The starting design is a 69-residue minibinder that lays its first two helices, and the loop between them, across a largely hydrophobic patch on a LuxR family transcriptional regulator from Comamonas. Nothing was assayed: all structures and effects on binding are computed.

Target: MQVQPILVVTQDAGLWQSWQLLAQSGKQPYRGVGMQDMLNWKARGHRLVIVDMALLKQLGAEEQWSTYFDGLCVLVLSAHMSDTEGQLVLAKGASGYAHSHLPMESLALVISSLESGAIWLGRSLLQKMLHDIDQRLPVATANDWAQALSSREAEVARLAAVGHSNADIAQKLLITERTVRAHLSAVFEKLHVDDRLQLALQVHGIRR

Starting binder: MSEEERERLIREAEEVLRRIARGFTKAVMPYFFELLDLYEEARAGRADEREYQRLAEIVEEARRRLDAQ

A model of the two together, with the target as the first chain:
């Protein structure tokens, strides 16, 4: 695996110590303490940045955040996540928004996903966006996605597409969570999708 | 703006929203939430002339960014 430089922007020594462990996942961390460090990072031809949400709030000047994020792959990490906060940073051009205390293995996987050009949302904001799509955009095509699925798989897929948890689906359909997971695995395979976001996009007629 | 033009703009906004949702990217993400709000108001018949003008601006800019990807 090629070692990739990543700028870690925080004035919190504990977060800096924790995020140095990214080196074990092929992400060589360099420390930044302010927004000028992001501009310097970009000027050096680098792209990957993690930034501490608490630092962004402390520094203020939200109208300038899009300038600092432009041309970078920025993951904003927050200890006090909210949908409003996530929507704000994504609107300013962040590539992702996640919890600052993610295990390092999970954080490394998130960063790898962002490198591919995807965005990463917190679970709550993802559910909000999926719900908004379901409620506010017309269905583009009726049920073409469901033709390859069993009746039960289609029911599970529809509920998953609007953001219900596996526990919620299990309760609604009077089946076990294990059975829900089995149905979702079959749905993902049959529809050639990798995750619940891709599933939701296909169910609503928003496909690649 | 005429009613025909407004209807065309609503359809165009829907198309752009679907393109953005196919692969949420940072380049177009700033426009998604406002575009969705304006689209809903326009589709429901609650948008005024200023909102239609704003919707047209956002659709054009978002499409330009999508085409540049």
């Amino acid at each position: 695996m090629q070692v990739q430089p990543i700028l870690v922007v925080t004035q919190d020594a504990g977060l800096w110590q924790s995020w140095q462990l990214l080196a074990q996942s092929g992400k060589q961390p360099y420390r930044g303490v302010g927004m000028q460090d992001m501009l310097n990072w970009k000027a050096r031809g680098h792209r990957l940045v993690i930034v501490d949400m608490a630092l962004l709030k402390q520094l203020g000047a939200e109208e300038q955040w899009s300038t600092y994020f432009d041309g970078l792959c920025v993951l904003v990490l927050s200890a006090h996540m909210s949908d409003t906060e996530g929507q704000l940073v994504l609107a300013k051009g962040a590539s992702g928004y996640a919890h600052s205390h993610l295990p390092m293995e999970s954080l490394a996987l998130v960063i790898s996903s962002l490198e591919s050009g995807a965005i990463w949302l917190g679970r709550s904001l993802l559910q909000k966006m999926l719900h908004d799509i379901d409620q506010r955009l017309p269905v583009a095509t009726a049920n073409d996605w469901a033709q390859a699925l069993s009746s039960r798989e289609a029911e599970v897929a529809r509920l998953a597409a609007v953001g219900h948890s596996n526990a919620d689906i299990a309760q609604k359909l009077l089946i076990t969570e294990r059975t829900v997971r089995a149905h979702l695995s079959a749905v993902f395979e049959k529809l050639h999708v990798d995750d619940r976001l891709q599933l939701a996009l296909q169910v609503h007629g928003i496909r690649r | 703006m005429s009613e025909e033009e407004r209807e065309r703009l609503i359809r165009e906004a829907e198309e752009v929203l679907r393109r953005i949702a196919r692969g949420f990217t940072k380049a177009v993400m700033p426009y998604f939430f406002e575009l969705l709000d304006l689209y809903e108001e326009a589709r429901a018949g609650r948008a005024d002339e200023r909102e239609y003008q704003r919707l047209a601006e956002i659709v054009e800019e978002a499409r330009r960014r999508l085409d540049a990807q």

The binder's Phe24, Met29, Phe32 and Phe33 gather around target Met129, while its Asp37 and Glu40 form salt bridges with target Arg136.

What does isoleucine in place of Leu17, in the binder's first helix, do?

Prediction: It is expected to help, and is carried forward. Both side chains rest against target Leu137, but binder Phe24 now also reaches target Leu130. The differently branched residue may adjust how the binder sits.

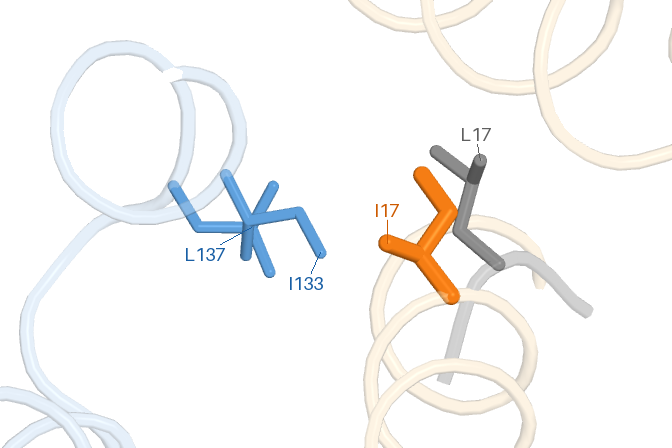
Isoleucine (orange) in place of Leu17 (gray), with target Ile133 and Leu137 (blue). Here and below, any dashes link polar atoms that lie close in one sampled model; a bond that most other predictions lack is treated as absent in the text.

What about phenylalanine in place of Tyr39, in the second helix?

Prediction: The mutation is predicted to be neutral, so Tyr39 stays. Either ring lies against target Leu137, suggesting that the hydroxyl adds little here.

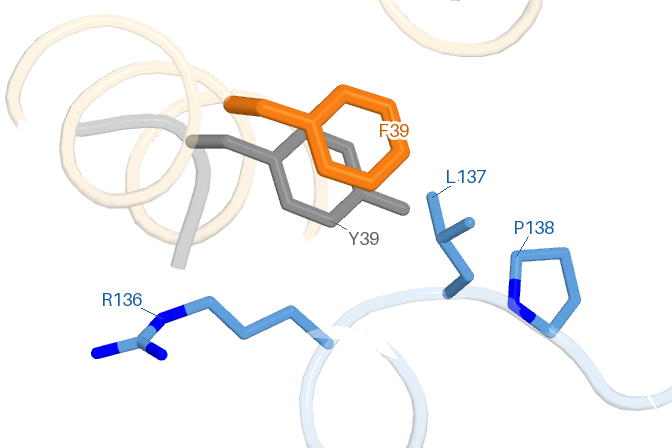
Phenylalanine in place of Tyr39, with target Arg136, Leu137 and Pro138.

How does alanine fare in place of Pro30, in the second helix?

Prediction: It is expected to hurt, and is dropped. Proline sits against target Ala91, whereas the variant cannot be placed reliably. The rigid ring may supply both a nonpolar contact and a useful local backbone shape.

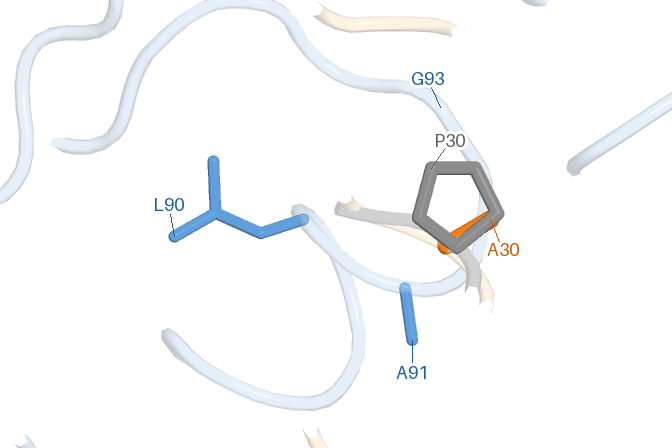
Alanine in place of Pro30, with target Leu90, Ala91 and Gly93.

What follows from isoleucine in place of Arg18, in the first helix, together with tryptophan in place of Tyr39?

Prediction: Predicted binding is much weaker, and neither is kept. Both original residues touch target Leu137, and Arg18 hydrogen-bonds to the target backbone at Pro138 and His204. The variant's position is uncertain. Isoleucine cannot make those bonds and tryptophan may be too bulky, but this step cannot separate their effects.

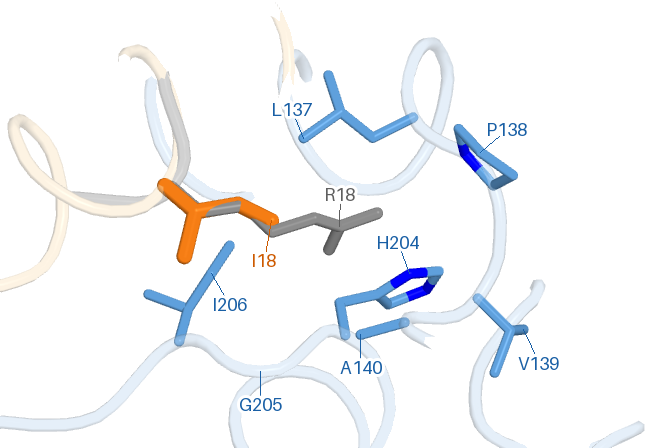
Isoleucine in place of Arg18, overlaid on the earlier pose, with target Leu137, Pro138 and His204.

What happens with tryptophan in place of Phe24, in the binder's loop?

Prediction: It is predicted to impair binding, so Phe24 remains. Phenylalanine nestles among target Ile119, Leu121, Leu126, Met129 and Leu130. No dependable arrangement emerges with tryptophan, whose larger ring may fit this hydrophobic pocket poorly.

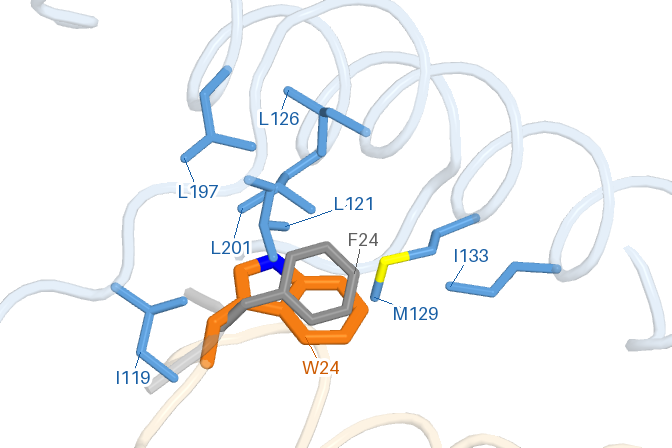
Tryptophan in place of Phe24, with target Ile119, Leu121, Leu126 and Met129.

What is the effect of isoleucine in place of Glu14, in the first helix?

Prediction: Predicted binding is about the same, and Glu14 stays. Both residues contact target Leu137 and Pro138. Binder Tyr39 gains packing and a backbone hydrogen bond with target Arg136, but binder Glu40 loses its salt bridge, and binder Ala21 and Arg43 lose packing. These shifts may cancel.

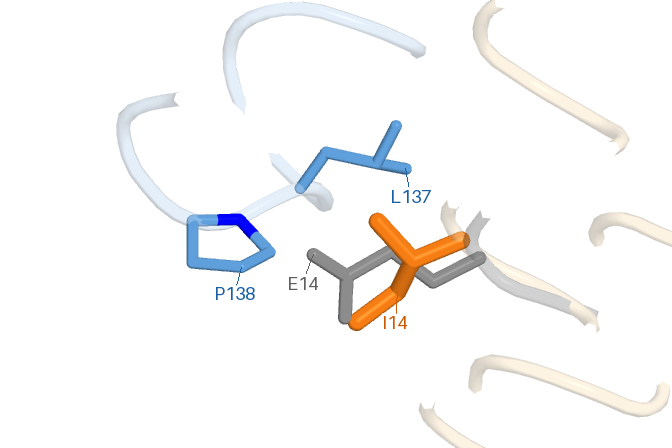
Isoleucine in place of Glu14, with target Leu137 and Pro138.

Suppose a step puts lysine in place of Phe24 and, in the second helix, arginine in place of Glu40?

Prediction: The pair is predicted to be strongly deleterious and is discarded. Phe24 fills the target's hydrophobic pocket and Glu40 pairs with target Arg136; the variant has no well-defined placement. Burying a charge and bringing two positive charges together could each be responsible.

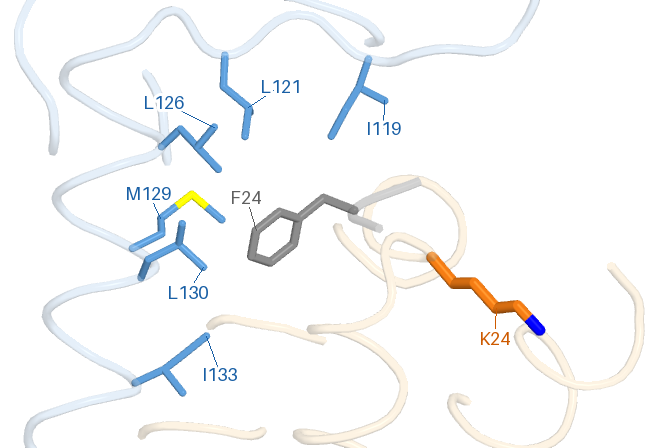
Lysine in place of Phe24, overlaid on the earlier pose, with target Ile119, Leu126 and Met129.

What does glutamate in place of Phe33, in the second helix, do?

Prediction: Predicted binding is much stronger, and Glu33 joins Ile17 in the best design so far. Phenylalanine lies against target Gln87 and Met129, while glutamate only grazes Gln87. Elsewhere, binder Ile17, Ala21 and Leu36 gain contact with target Ile133, although binder Arg18 loses its bond to target Pro138. Glutamate's own contacts do not explain the gain, which may reflect a resettling of the helices.

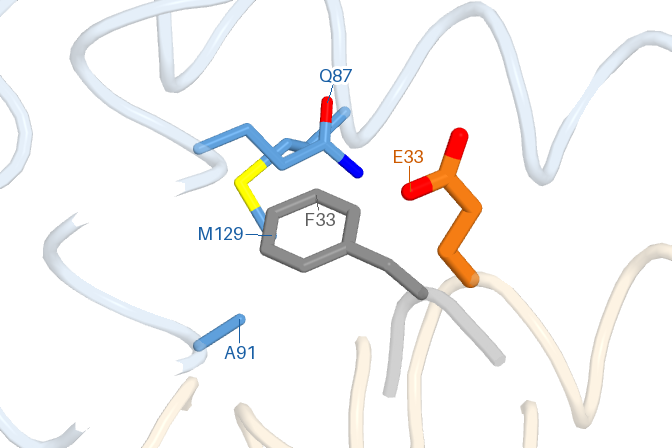
Glutamate in place of Phe33, with target Gln87, Ala91 and Met129.

How does this design respond to histidine in place of Tyr39?

Prediction: The mutation is expected to hurt greatly and is not kept. Tyrosine leans on target Arg136 and Leu137, which histidine scarcely reaches. Binder Lys26 also loses a hydrogen bond to target Ser95, among other shifts. A smaller, more polar ring probably covers this patch less well than tyrosine or phenylalanine.

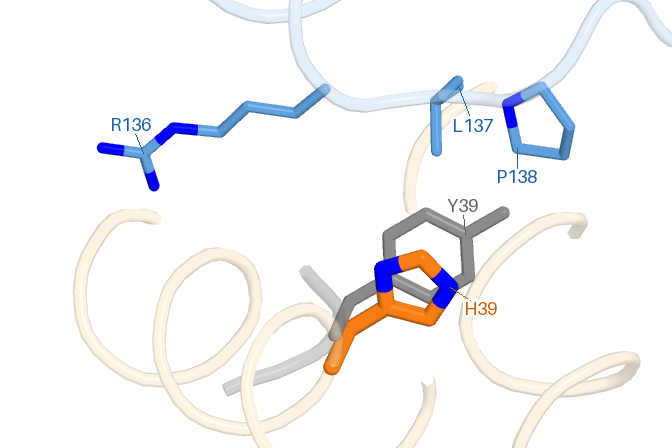
Histidine in place of Tyr39, with target Arg136, Leu137 and Pro138.

And tyrosine in place of Arg18?

Prediction: It is predicted to impair binding severely, so Arg18 stays. Arginine touches target Leu137 and hydrogen-bonds to the backbone of target His204. How the variant sits is unclear, but a stiff ring probably cannot reproduce arginine's flexible reach.

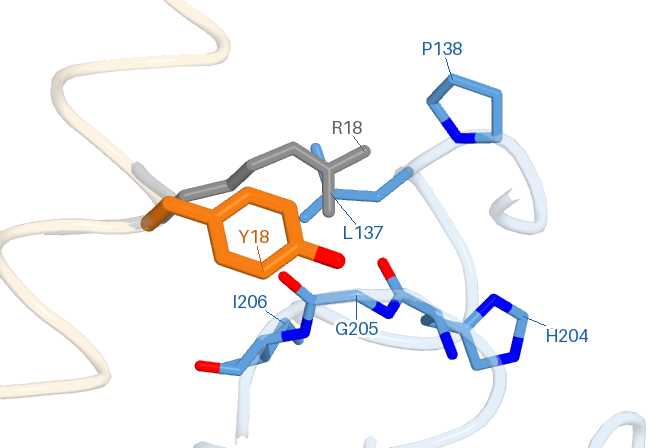
Tyrosine in place of Arg18, overlaid on the earlier pose, with target Leu137, Pro138 and His204.

What comes of serine in place of Arg22, late in the first helix?

Prediction: Predicted binding is far weaker, and serine is dropped. Arginine only brushes target Ile206, yet the variant cannot be positioned with confidence. The contacts do not explain this; serine's low helix propensity may contribute.

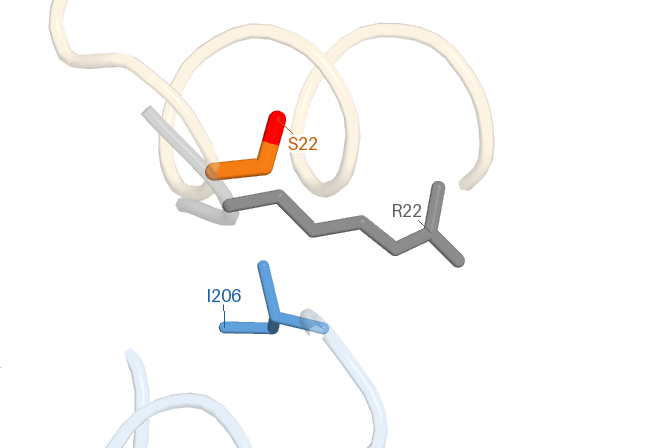
Serine in place of Arg22, with target Ile206.

What about tyrosine in place of Glu33, along with leucine in place of Ala62 in the third helix?

Prediction: Together they are predicted to be beneficial, and both are carried forward. Where glutamate only skims target Gln87, tyrosine contacts target Gln87, Met129 and Asp132 and hydrogen-bonds to Asp132. Binder Lys26 gains a bond to the backbone of target Gly93, while binder Ala21 leaves target Ile133. Neither residue at binder position 62 steadily touches the target. Tyrosine's ring and hydroxyl offer a plausible explanation, but an indirect effect of leucine cannot be excluded.

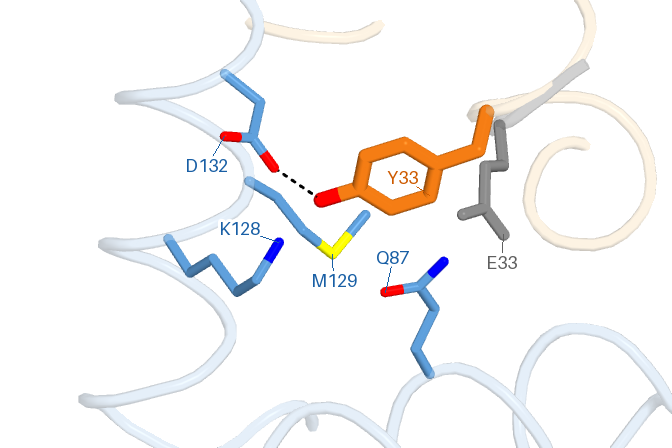
Tyrosine in place of Glu33, with target Gln87, Met129 and Asp132.

What happens with isoleucine in place of Met29 and aspartate in place of Phe32, both in the second helix?

Prediction: This step is expected to hurt badly, and neither mutation is kept. Met29 reaches target Leu90, Ile119, Leu121 and Met129, and Phe32 covers target Met129 and Ile133. The variant has no reliable placement. Losing methionine's flexible reach, putting a charge against nonpolar surface, or both may be to blame.

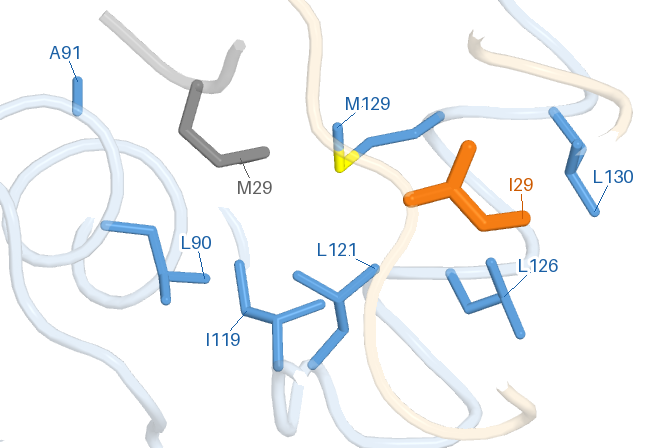
Isoleucine in place of Met29, overlaid on the earlier pose, with target Leu90, Ile119, Leu121 and Met129.

How does asparagine fare in place of Glu40?

Prediction: It is predicted to be highly deleterious, so Glu40 remains. Asparagine still touches target Arg136 and hydrogen-bonds to its backbone, but the salt bridge is gone. A neutral amide apparently cannot replace the negative charge.

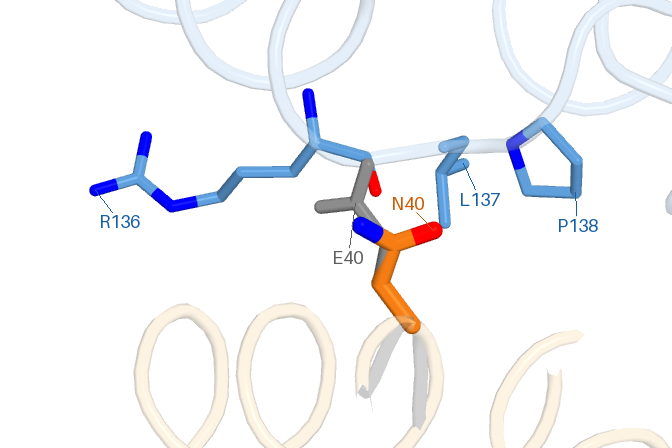
Asparagine in place of Glu40, the old binder overlaid on the new pose, with target Arg136, Leu137 and Pro138.

What does methionine in place of Arg22 do?

Prediction: Predicted binding is essentially unchanged, and Arg22 stays. Arginine's glancing contact with target Ile206 gives way to methionine's packing against target Leu201, while binder Ala21 loses contact with target Ile206. Taken with serine, this suggests that a long, helix-friendly side chain matters more here than charge.

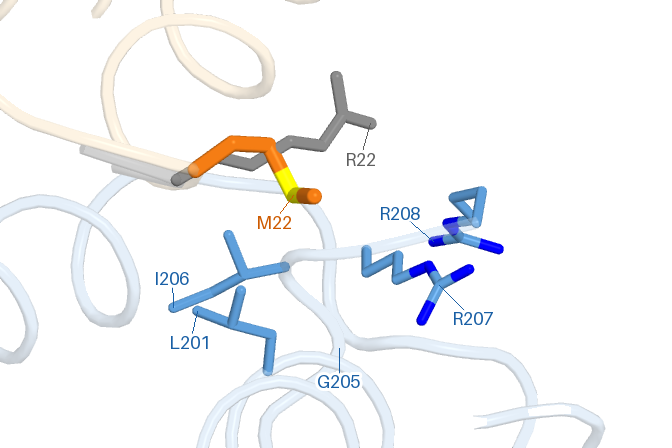
Methionine in place of Arg22, with target Leu201 and Ile206.

The best design overall carries isoleucine in place of Leu17, tyrosine in place of Phe33 and leucine in place of Ala62. Its interface is modelled with confidence, and its predicted binding is much stronger than the starting design's.

Final binder: MSEEERERLIREAEEVIRRIARGFTKAVMPYFYELLDLYEEARAGRADEREYQRLAEIVEELRRRLDAQ

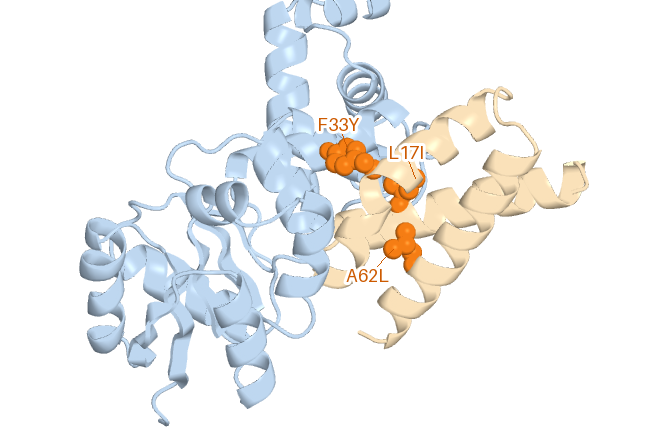
The final complex, with the target pale blue, the binder pale orange and the changed side chains as orange spheres.

For this target, the predictions favor a hydrophobic center of binder Phe24, Met29 and Phe32 around target Met129, with Pro30 alongside. Toward target Leu137, they favor isoleucine at binder position 17 and tyrosine or phenylalanine at 39. Polar binder residues secure the edges: Arg18 and Lys26 bond to the target backbone, and acidic Asp37 and Glu40 face target Arg136. At binder position 33, glutamate is preferred to phenylalanine, and tyrosine accompanied by Leu62 does better still. Position 14 accepts glutamate or isoleucine, and 22 arginine or methionine.

The predictions argue against tryptophan at binder position 24, alanine at 30, tyrosine at 18, serine at 22, histidine at 39 and asparagine at 40. Charges in the hydrophobic center also look unfavorable, though that evidence comes only from paired mutations.